Replacing side chains at the helix-binding face of a Halobacillus DUF1878 family protein

The site considered here posed a mixed chemical problem. Its centre was apolar, built around a phenylalanine, a leucine, a methionine and small residues that leave little side chain to grip. Around this lay several histidines, an exposed tyrosine and acidic residues that would repel a negatively charged partner. A binder therefore had to bury greasy surface in the middle while meeting charge and polarity at the edges. The target was a DUF1878 family protein from Halobacillus, and the sequence used may represent one domain of it. The binder was a 72-residue minibinder.

Target sequence: MSKIEGLKGKEFHLKLLLQIDEMSQYPFTKLVVEHGLSEKEYEQTIELVKELYYTYLEELGEGYIHQEHLLFHFAGMLNYKLPVEKTFIAMYEEQIYPGLMAKFIEWTTYKR

Starting binder sequence: MNVEEMTIEELEEVIDKFFEKYGDRLKEQREIYEEAMRKVPEERKKDKLIYFLMALIEYSELKFGDVEDVLQ

This is the structural model for those sequences.
């Protein structure tokens, strides 16, 4: 079997996995696959949110109440392949730094 | 203000007014914004502008006080 046939076989298997009902439990992973993020882009996205989460915790410990600048940073630095709101909702649902993602949801829900 | 009903041009104009009024006090935000706008494809542009403006309004009100004059 050629390497090209092997890659086509893996692509088909990925399509089957994406259609499995259990993927509804992994909405951020689904966005990563659907929008074609590379491994590096995925890792950079996780590192971005990790850095924002530690800033969030540090500012809470210093008594800051309003931290909406974190949403500004997320929106600006998030990889352009990913839609802003769908991504932070998906990260919340997949339990990726959910405390911060819940704040992003809270800060944006009131204006809708 | 309903940011979702604003055009791209309206969103950009208000954001630029924040940067003009507050200058270096928003330097970090402006650098992030400008880098993002250089890279973002047109179809994602309004998506980012909405959340930039929402976050900028809340941050600026906390830090600088009433921003109604910028929002006019």
């Amino acid at each position: 079997m050629s390497k090209i046939e092997g890659l086509k076989g893996k692509e088909f298997h990925l399509k089957l996995l994406l259609q499995i009902d259990e993927m509804s439990q992994y909405p951020f992973t689904k966005l990563v696959v659907e929008h074609g993020l590379s491994e590096k882009e995925y890792e950079q996205t996780i590192e971005l949110v990790k850095e924002l989460y530690y800033t969030y915790l540090e500012e809470l410990g210093e008594g800051y109440i309003h931290q909406e600048h974190l949403l500004f940073h997320f929106a600006g630095m998030l990889n352009y392949k990913l839609p802003v709101e769908k991504t932070f909702i998906a990260m919340y649902e997949e339990q990726i730094y959910p405390g911060l993602m819940a704040k992003f949801i809270e800060w944006t829900t009131y204006k809708r | 203000m309903n940011v979702e009903e604003m055009t791209i041009e309206e969103l950009e104009e208000v954001i630029d007014k924040f940067f003009e009024k507050y200058g270096d006090r928003l330097k970090e935000q402006r650098e992030i914004y400008e880098e993002a706008m250089r890279k973002v494809p047109e179809e994602r542009k309004k998506d980012k502008l909405i959340y930039f403006l929402m976050a900028l309004i809340e941050y600026s009100e906390l830090k600088f006080g009433d921003v109604e004059d910028v929002l006019q």

All structures, and the direction of every change in binding, were computed predictions; none was confirmed by measurement.

In the starting model, two binder helices and the loop between them covered the site. From the second helix, Ile32 lay against target Phe72, His73 and Gly76, with Gln29 beside Phe72. In the loop, Pro41 met target Tyr80. The third helix supplied most of the rest: Asp47 and Lys48 hydrogen-bonded to the target's backbone, Tyr51 packed near Val84, Glu85 and Thr108, and Phe52, Ala55 and Leu56 covered Phe72. Further along, binder Glu58 sat uncomfortably close to target Glu68, like charge against like. Each design below was compared with the current lead, meaning the best binder found up to that point.

The first design carried Met54Ile, on the third helix. Met54 had packed against target Thr108 and Lys111. Binding after this mutation was predicted to be stronger, and Ile54 became part of the current lead. The new side chain touched only Thr108, while binder Glu4 lost a salt bridge with target Arg112 and Tyr51 lost a hydrogen bond to the same residue. The contacts therefore do not explain the gain.

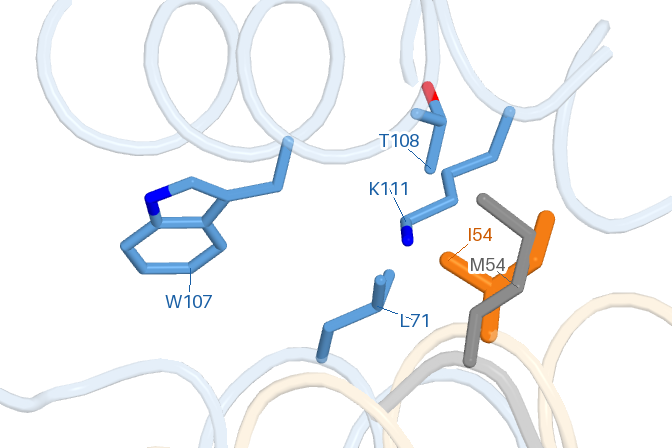
Close-up of Met54Ile, with the old side chain in gray, the new one in orange and target residues Leu71, Trp107, Thr108 and Lys111 in blue. Each close-up shows one of several predicted models, with close polar atoms joined by dashes; the text counts only contacts that most of the models share.

The next design combined Ile32Arg + Pro41Trp. Ile32 packed on target Phe72, His73, Gly76 and Met77, and Pro41 on Tyr80. Assuming the binder acquired both mutations, the complex was predicted to be much less stable, and the current lead was kept. The model gave no trustworthy placement, so no new contacts could be read. A likely reason is that arginine brought a charge to a largely apolar patch, although the tryptophan may have contributed.

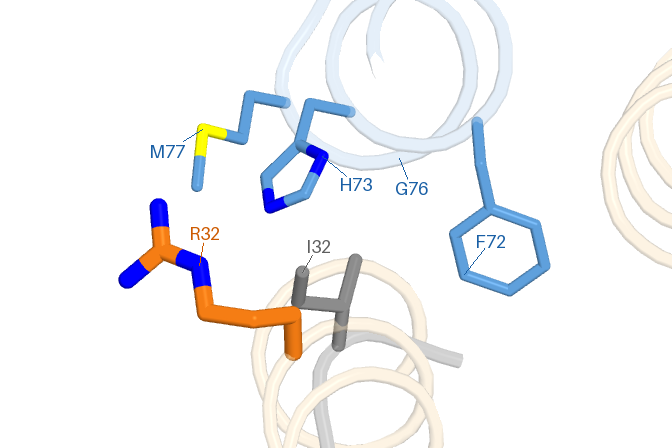
Close-up of Ile32Arg, laid onto the earlier design's pose, with target residues Phe72, His73, Gly76 and Met77.

Val40Tyr + Leu62Tyr followed. Val40, in the loop, made only slight contact with target Tyr80, whereas Leu62, late in the third helix, packed on His66. In the presence of the two tyrosines, predicted binding appeared greatly diminished, and the design was set aside. Its interface could not be modelled reliably. Both replacements were larger and more polar, which may have suited their surroundings poorly, but the pair does not show which one mattered.

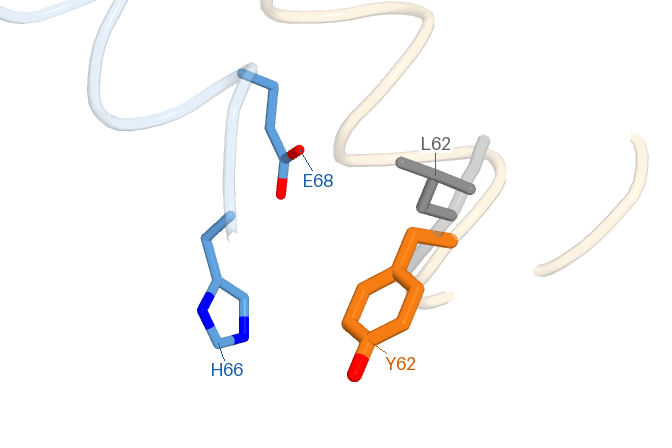
Close-up of Leu62Tyr, with target residues His66 and Glu68.

Gln29Met + Glu34Lys altered the second helix. Gln29 packed on target Phe72, while Glu34 had no lasting contact with the target. With these mutations, the overall complex was predicted to be much more loosely bound, and the current lead stood. No dependable arrangement emerged from the model. Methionine might have been expected to suit Phe72, so the old contacts leave the result unexplained.

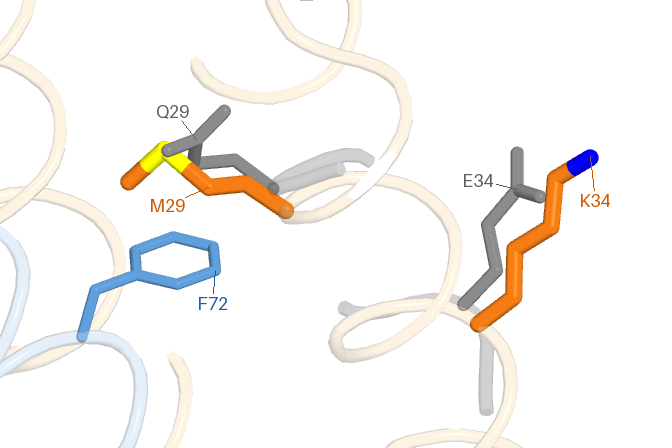
Close-up of Gln29Met + Glu34Lys, with target residue Phe72.

Val3Leu + Glu4Pro changed the loop at the start of the binder. Val3 had no steady partner, and Glu4 now lay near target Glu85, a like charge. Binding after these mutations was predicted to be weaker, so neither was carried forward. Leu3 made only slight contact with target Lys111, Pro4 made none that lasted, and Ile32 lost its packing on Met77. Removing a like charge should have helped if anything, so the cause remains unclear.

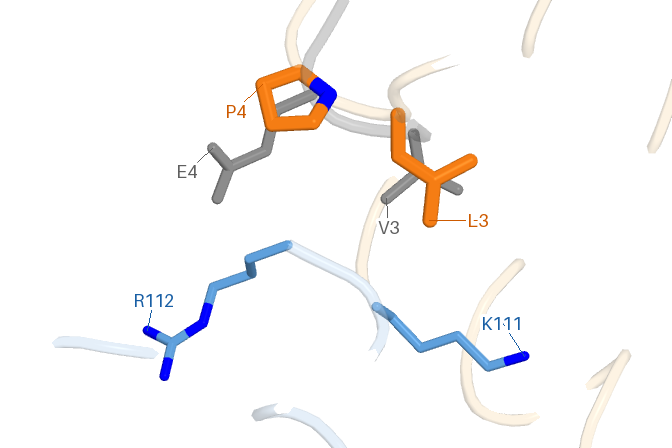
Close-up of Glu4Pro + Val3Leu, with target residues Lys111 and Arg112.

Glu28Asp shortened an acidic side chain on the second helix that had hydrogen-bonded to target His73. Assuming the binder acquired this mutation, the complex was predicted to be about as stable as before, and the current lead was left unchanged. Asp28 kept no steady contact with the target. The shorter side chain probably could not maintain the bond, which seems to have contributed little to the prediction.

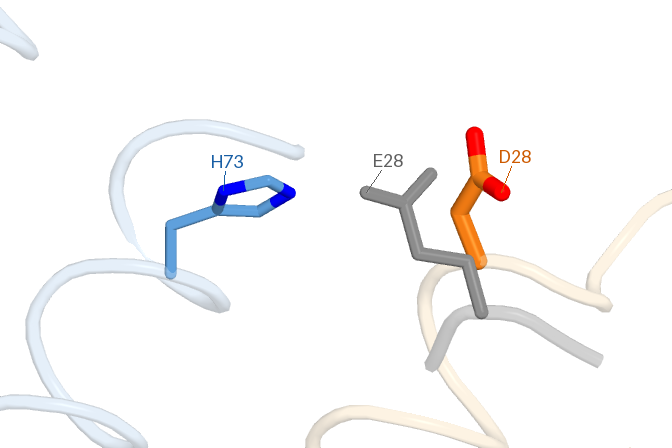
Close-up of Glu28Asp, with target residue His73.

Lys48Val + Phe52Lys affected two neighbours on the third helix. Lys48 hydrogen-bonded to the backbone of target Ala75 and Leu78, and Phe52 packed on Phe72, Ala75 and Gly76. In the presence of both mutations, predicted binding appeared severely diminished, and the design was not retained. The new contacts could not be established. The exchange probably failed because it removed a polar group where hydrogen bonds were made and put a charge where apolar packing had been.

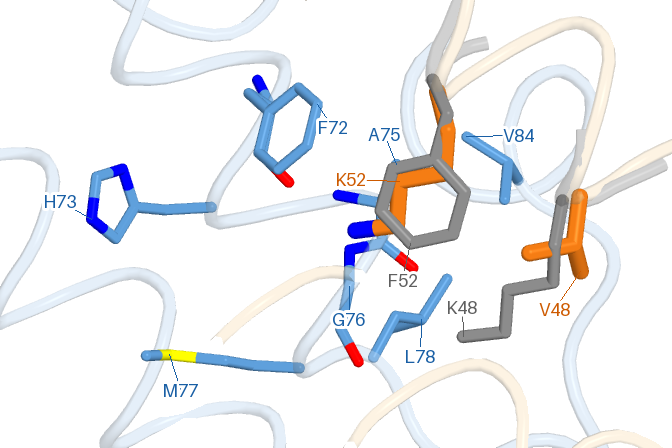
Close-up of Phe52Lys + Lys48Val, laid onto the earlier design's pose, with target residues Phe72, His73, Ala75, Gly76, Met77, Leu78 and Val84.

Asp47Trp was tested alone. Asp47 packed on target Pro83 and Val84 and hydrogen-bonded to the backbone of Val84. With tryptophan there, the overall complex was predicted to be far more loosely bound, and Asp47 was kept. The model did not commit to a binding arrangement. Tryptophan is much bulkier and lacks the carboxylate that had made the hydrogen bond, a likely reason for the loss.

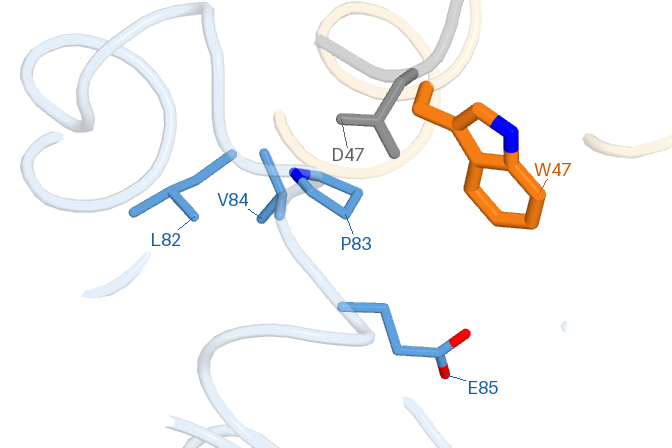
Close-up of Asp47Trp, laid onto the earlier design's pose, with target residues Leu82, Pro83, Val84 and Glu85.

Phe52Tyr + Ala55Met turned to the apolar centre. Phe52 packed on target Phe72, Ala75 and Gly76, and Ala55 on Leu71 and Phe72. Binding after the double mutation was predicted to be much weaker, and the current lead was retained. No reliable new interface was obtained. The added hydroxyl at position 52 or the longer side chain at 55 may have fitted badly, but the two effects cannot be separated.

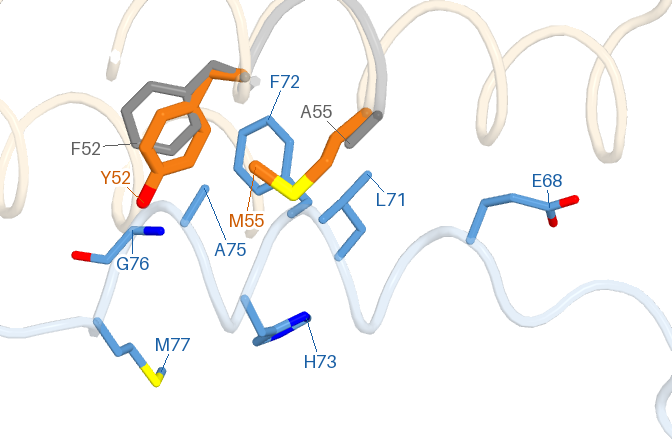
Close-up of Ala55Met + Phe52Tyr, laid onto the earlier design's pose, with target residues Glu68, Leu71, Phe72, His73, Ala75, Gly76 and Met77.

Tyr51Arg was another single mutation. Tyr51 packed on target Val84, Glu85 and Thr108 and hydrogen-bonded to Glu85. Assuming the binder acquired arginine here, the complex was predicted to be far less stable, and Tyr51 stayed. The replacement's contacts could not be assigned. Arginine could in principle attract Glu85, so this charge pairing apparently did not compensate for losing the aromatic ring.

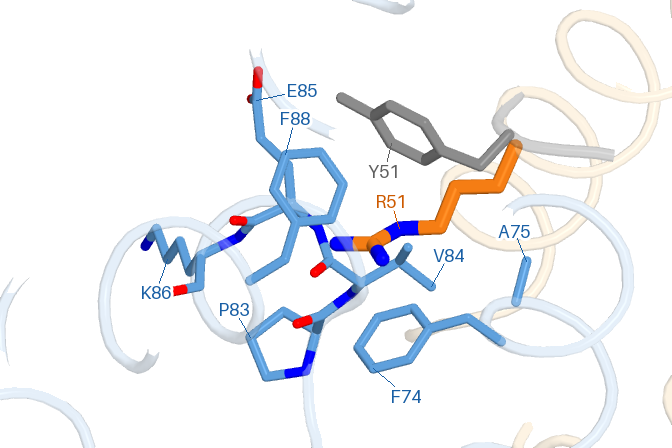
Close-up of Tyr51Arg, laid onto the earlier design's pose, with target residues Phe74, Ala75, Pro83, Val84, Glu85, Lys86 and Phe88.

Phe52Ile + Ala55Gly returned to the centre, where Phe52 covered target Phe72, Ala75 and Gly76 and Ala55 touched Leu71 and Phe72. In the presence of these mutations, predicted binding appeared drastically diminished, and neither was adopted. Again the model offered no pose that could be trusted. Both side chains became smaller, which may have left the apolar surface poorly covered, though their contributions remain joined.

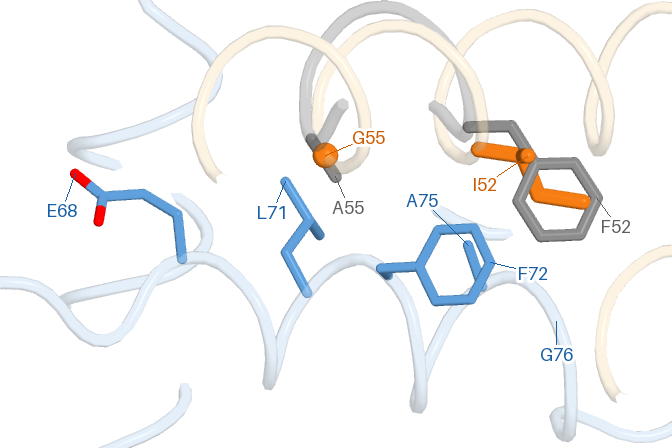
Close-up of Phe52Ile + Ala55Gly, with target residues Glu68, Leu71, Phe72, Ala75 and Gly76.

Val40Ala + Ala55Phe reduced one side chain and enlarged another. Val40 only grazed target Tyr80, while Ala55 packed on Leu71 and Phe72. With this pair, the overall complex was predicted to be more loosely bound, and the current lead remained in place. Ala40 had no steady contact, and Phe55 kept Phe72 but not Leu71. Elsewhere, Arg44 lost a hydrogen bond to the backbone of target Lys81, Ile54 its packing on Thr108, and Tyr59 its packing on His69. The bulk of Phe55 may have disturbed these neighbours, although Val40Ala cannot be excluded.

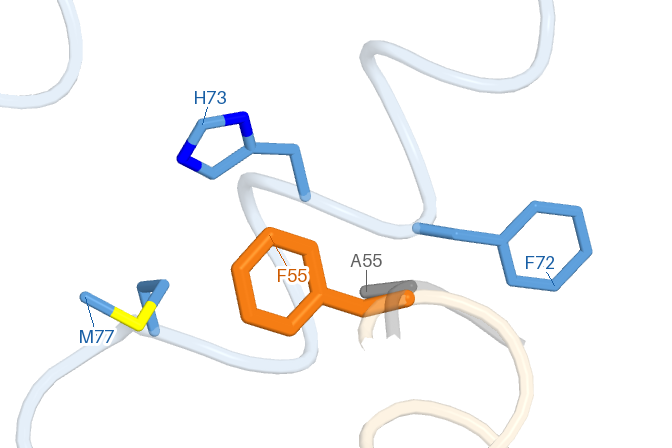
Close-up of Ala55Phe, with the old binder laid onto the new pose and target residues Phe72, His73 and Met77.

Ile32Val trimmed the side chain that packed on target Phe72, His73, Gly76 and Met77. Binding after this mutation was predicted to be about the same, and isoleucine was kept. Val32 still met Phe72 and Gly76 but no longer His73 or Met77. Its retained apolar character probably sufficed despite the smaller size.

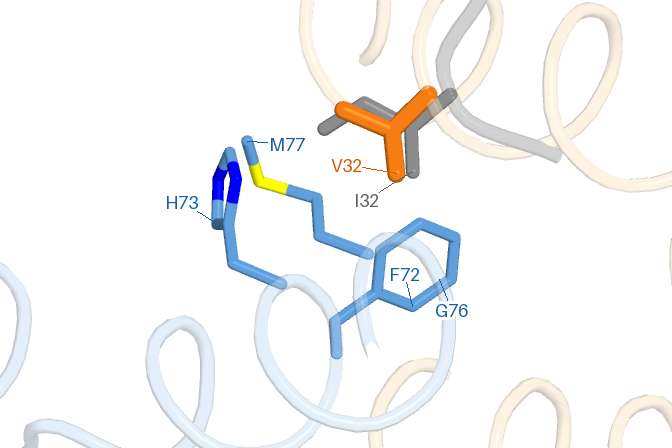
Close-up of Ile32Val, with target residues Phe72, His73, Gly76 and Met77.

Gln29Asp + Phe52Met joined the second and third helices. Gln29 packed on target Phe72, and Phe52 on Phe72, Ala75 and Gly76. Assuming the binder acquired both mutations, the complex was predicted to be far more stable, and Asp29 and Met52 entered the current lead. Asp29 kept Phe72 and added a hydrogen bond to His73, Met52 kept all three of its partners, and Tyr59 gained packing on Glu68. The new polar contact and the apolar side chain retained at position 52 both suit their surroundings, but the gain belongs to the pair.

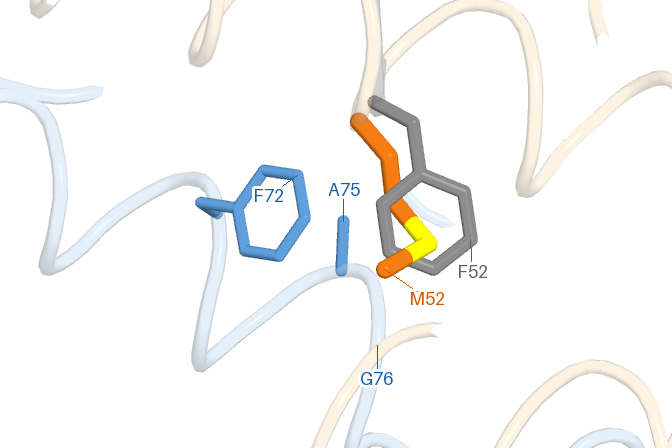
Close-up of Phe52Met, with target residues Phe72, Ala75 and Gly76.

Glu58Leu + Leu62Lys changed the far part of the third helix. Glu58 packed on target Glu68 despite their like charges, and Leu62 packed on His66. In the presence of both mutations, predicted binding appeared enhanced, and Leu58 and Lys62 joined the current lead. Leu58 packed on Glu68 and Trp107, while Lys62 remained against His66. Relief of the charge repulsion at Glu68 is a plausible reason, although the share due to Lys62 is unknown.

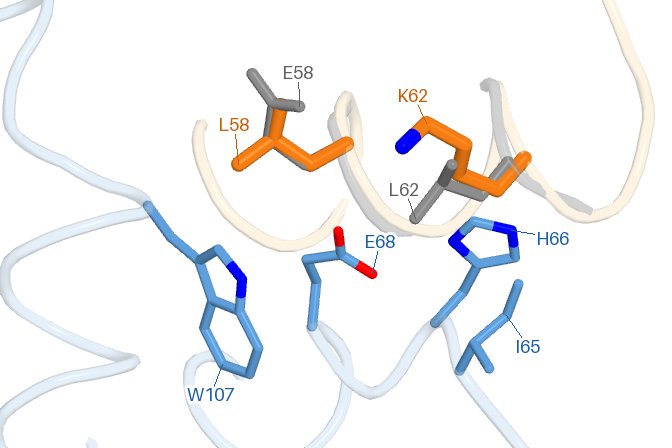
Close-up of Glu58Leu + Leu62Lys, with target residues Ile65, His66, Glu68 and Trp107.

Pro41Val tested the loop proline that packed on target Tyr80. With valine, the overall complex was predicted to be more loosely bound, and Pro41 was kept. Val41 had no steady contact. Ala36 and Met37 gained packing on Phe72, and Lys45 on Tyr80, but Asp29 lost both Phe72 and His73, and Ile32 lost Phe72. Proline's apolar ring probably suited the aromatic Tyr80 better than valine did.

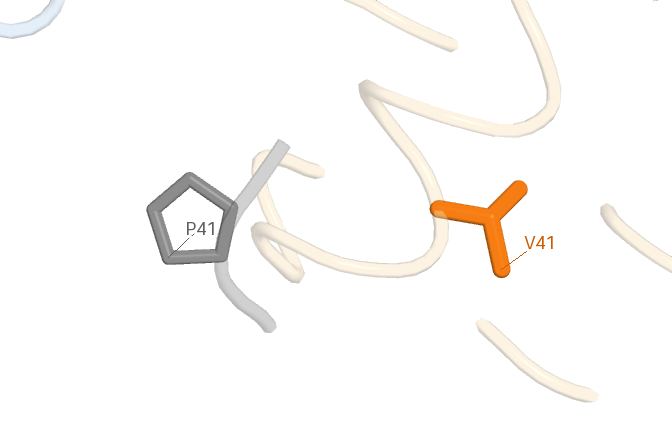
Close-up of Pro41Val, with the old binder laid onto the new pose and no target residue close enough to be drawn.

Tyr51His + Ala55Trp altered two positions on the third helix. Tyr51 packed on target Val84, Glu85 and Thr108 and hydrogen-bonded to Glu85; Ala55 packed on Leu71 and Phe72. Binding after these mutations was predicted to be much weaker, and the current lead was unchanged. The binder shifted on the target. His51 held no steady contact, while Trp55 reached Leu71, Phe72, Ala75, Val84 and Thr108. Asp29 exchanged its hydrogen bond to His73 for one to His69, Glu35 and Lys39 gained packing on Met77, and Ile32 and Asp47 lost Gly76 and Pro83 respectively. The large tryptophan may have forced the shift, but the pair leaves this open.

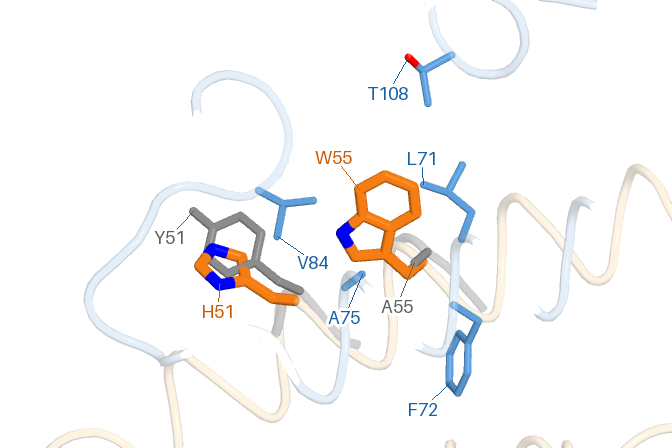
Close-up of Ala55Trp + Tyr51His, with the old binder laid onto the new pose and target residues Leu71, Phe72, Ala75, Val84 and Thr108.

Ile32Leu + Leu56Val exchanged apolar side chains for others of their kind. Ile32 packed on target Phe72, His73, Gly76 and Met77, and Leu56 on Phe72. Assuming the binder acquired both, the complex was predicted to be about as stable as before, and neither was carried forward. Leu32 lost only Gly76, and Val56 kept Phe72. Arg44 gained packing on Tyr80 and Lys48 a hydrogen bond to the backbone of Gly76, while Asp29 lost its bond to His73 and Val40 its packing on Tyr80. Preserved apolar character probably explains the small effect.

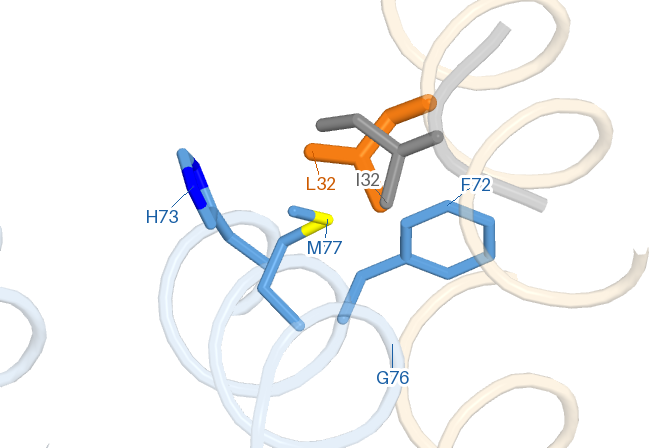
Close-up of Ile32Leu, with target residues Phe72, His73, Gly76 and Met77.

The best design overall was therefore the one completed by Glu58Leu + Leu62Lys. It differed from the starting binder by Met54Ile, Gln29Asp, Phe52Met, Glu58Leu and Leu62Lys, and was predicted to bind far better.

Best binder sequence: MNVEEMTIEELEEVIDKFFEKYGDRLKEDREIYEEAMRKVPEERKKDKLIYMLIALILYSEKKFGDVEDVLQ

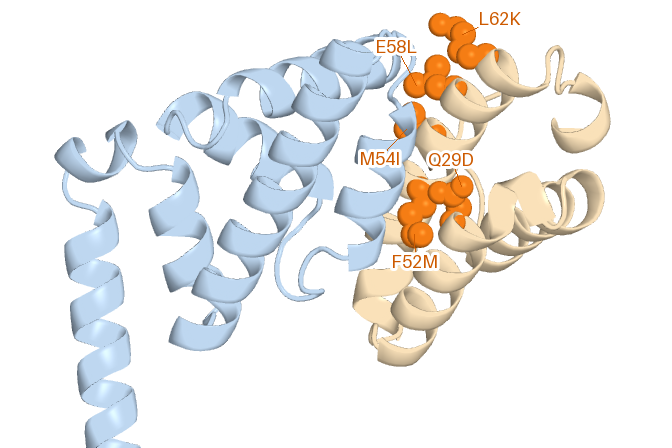
The whole final complex, with the target in pale blue, the binder in pale orange and the side chains that differ from the start as orange spheres.

Taken together, the predictions favored a binder whose second and third helices enclosed target Phe72 with apolar side chains of moderate size. Position 32 accepted isoleucine or valine, and leucine when paired with Leu56Val; the pair containing arginine fared far worse. At position 52, methionine belonged to a much improved pair, whereas the pairs containing lysine, tyrosine or isoleucine failed. At position 55, alanine was the safest choice: glycine, methionine, phenylalanine and tryptophan all appeared in weaker designs, though always alongside another mutation.

Around this centre, the predictions favored specific partners. Asp47 should be kept for the backbone of target Val84, Tyr51 for Val84, Glu85 and Thr108, and Pro41 for Tyr80; single replacements at each of these positions weakened the predicted complex. Lys48, which bonded to the backbone of Ala75 and Leu78, also merits keeping, although it was replaced only together with Phe52. Asp29 could reach His73, but that hydrogen bond was later lost without a clear penalty, so its own value is uncertain.

Near target Glu68 and Trp107, the predictions favored an apolar residue such as Leu58 over an acidic one, with Lys62 acceptable beside His66. Isoleucine was preferred to methionine at position 54, for reasons the contacts did not reveal. The changes most worth avoiding were charge in the apolar centre, bulky replacements at Asp47, and loss of the aromatic ring at Tyr51.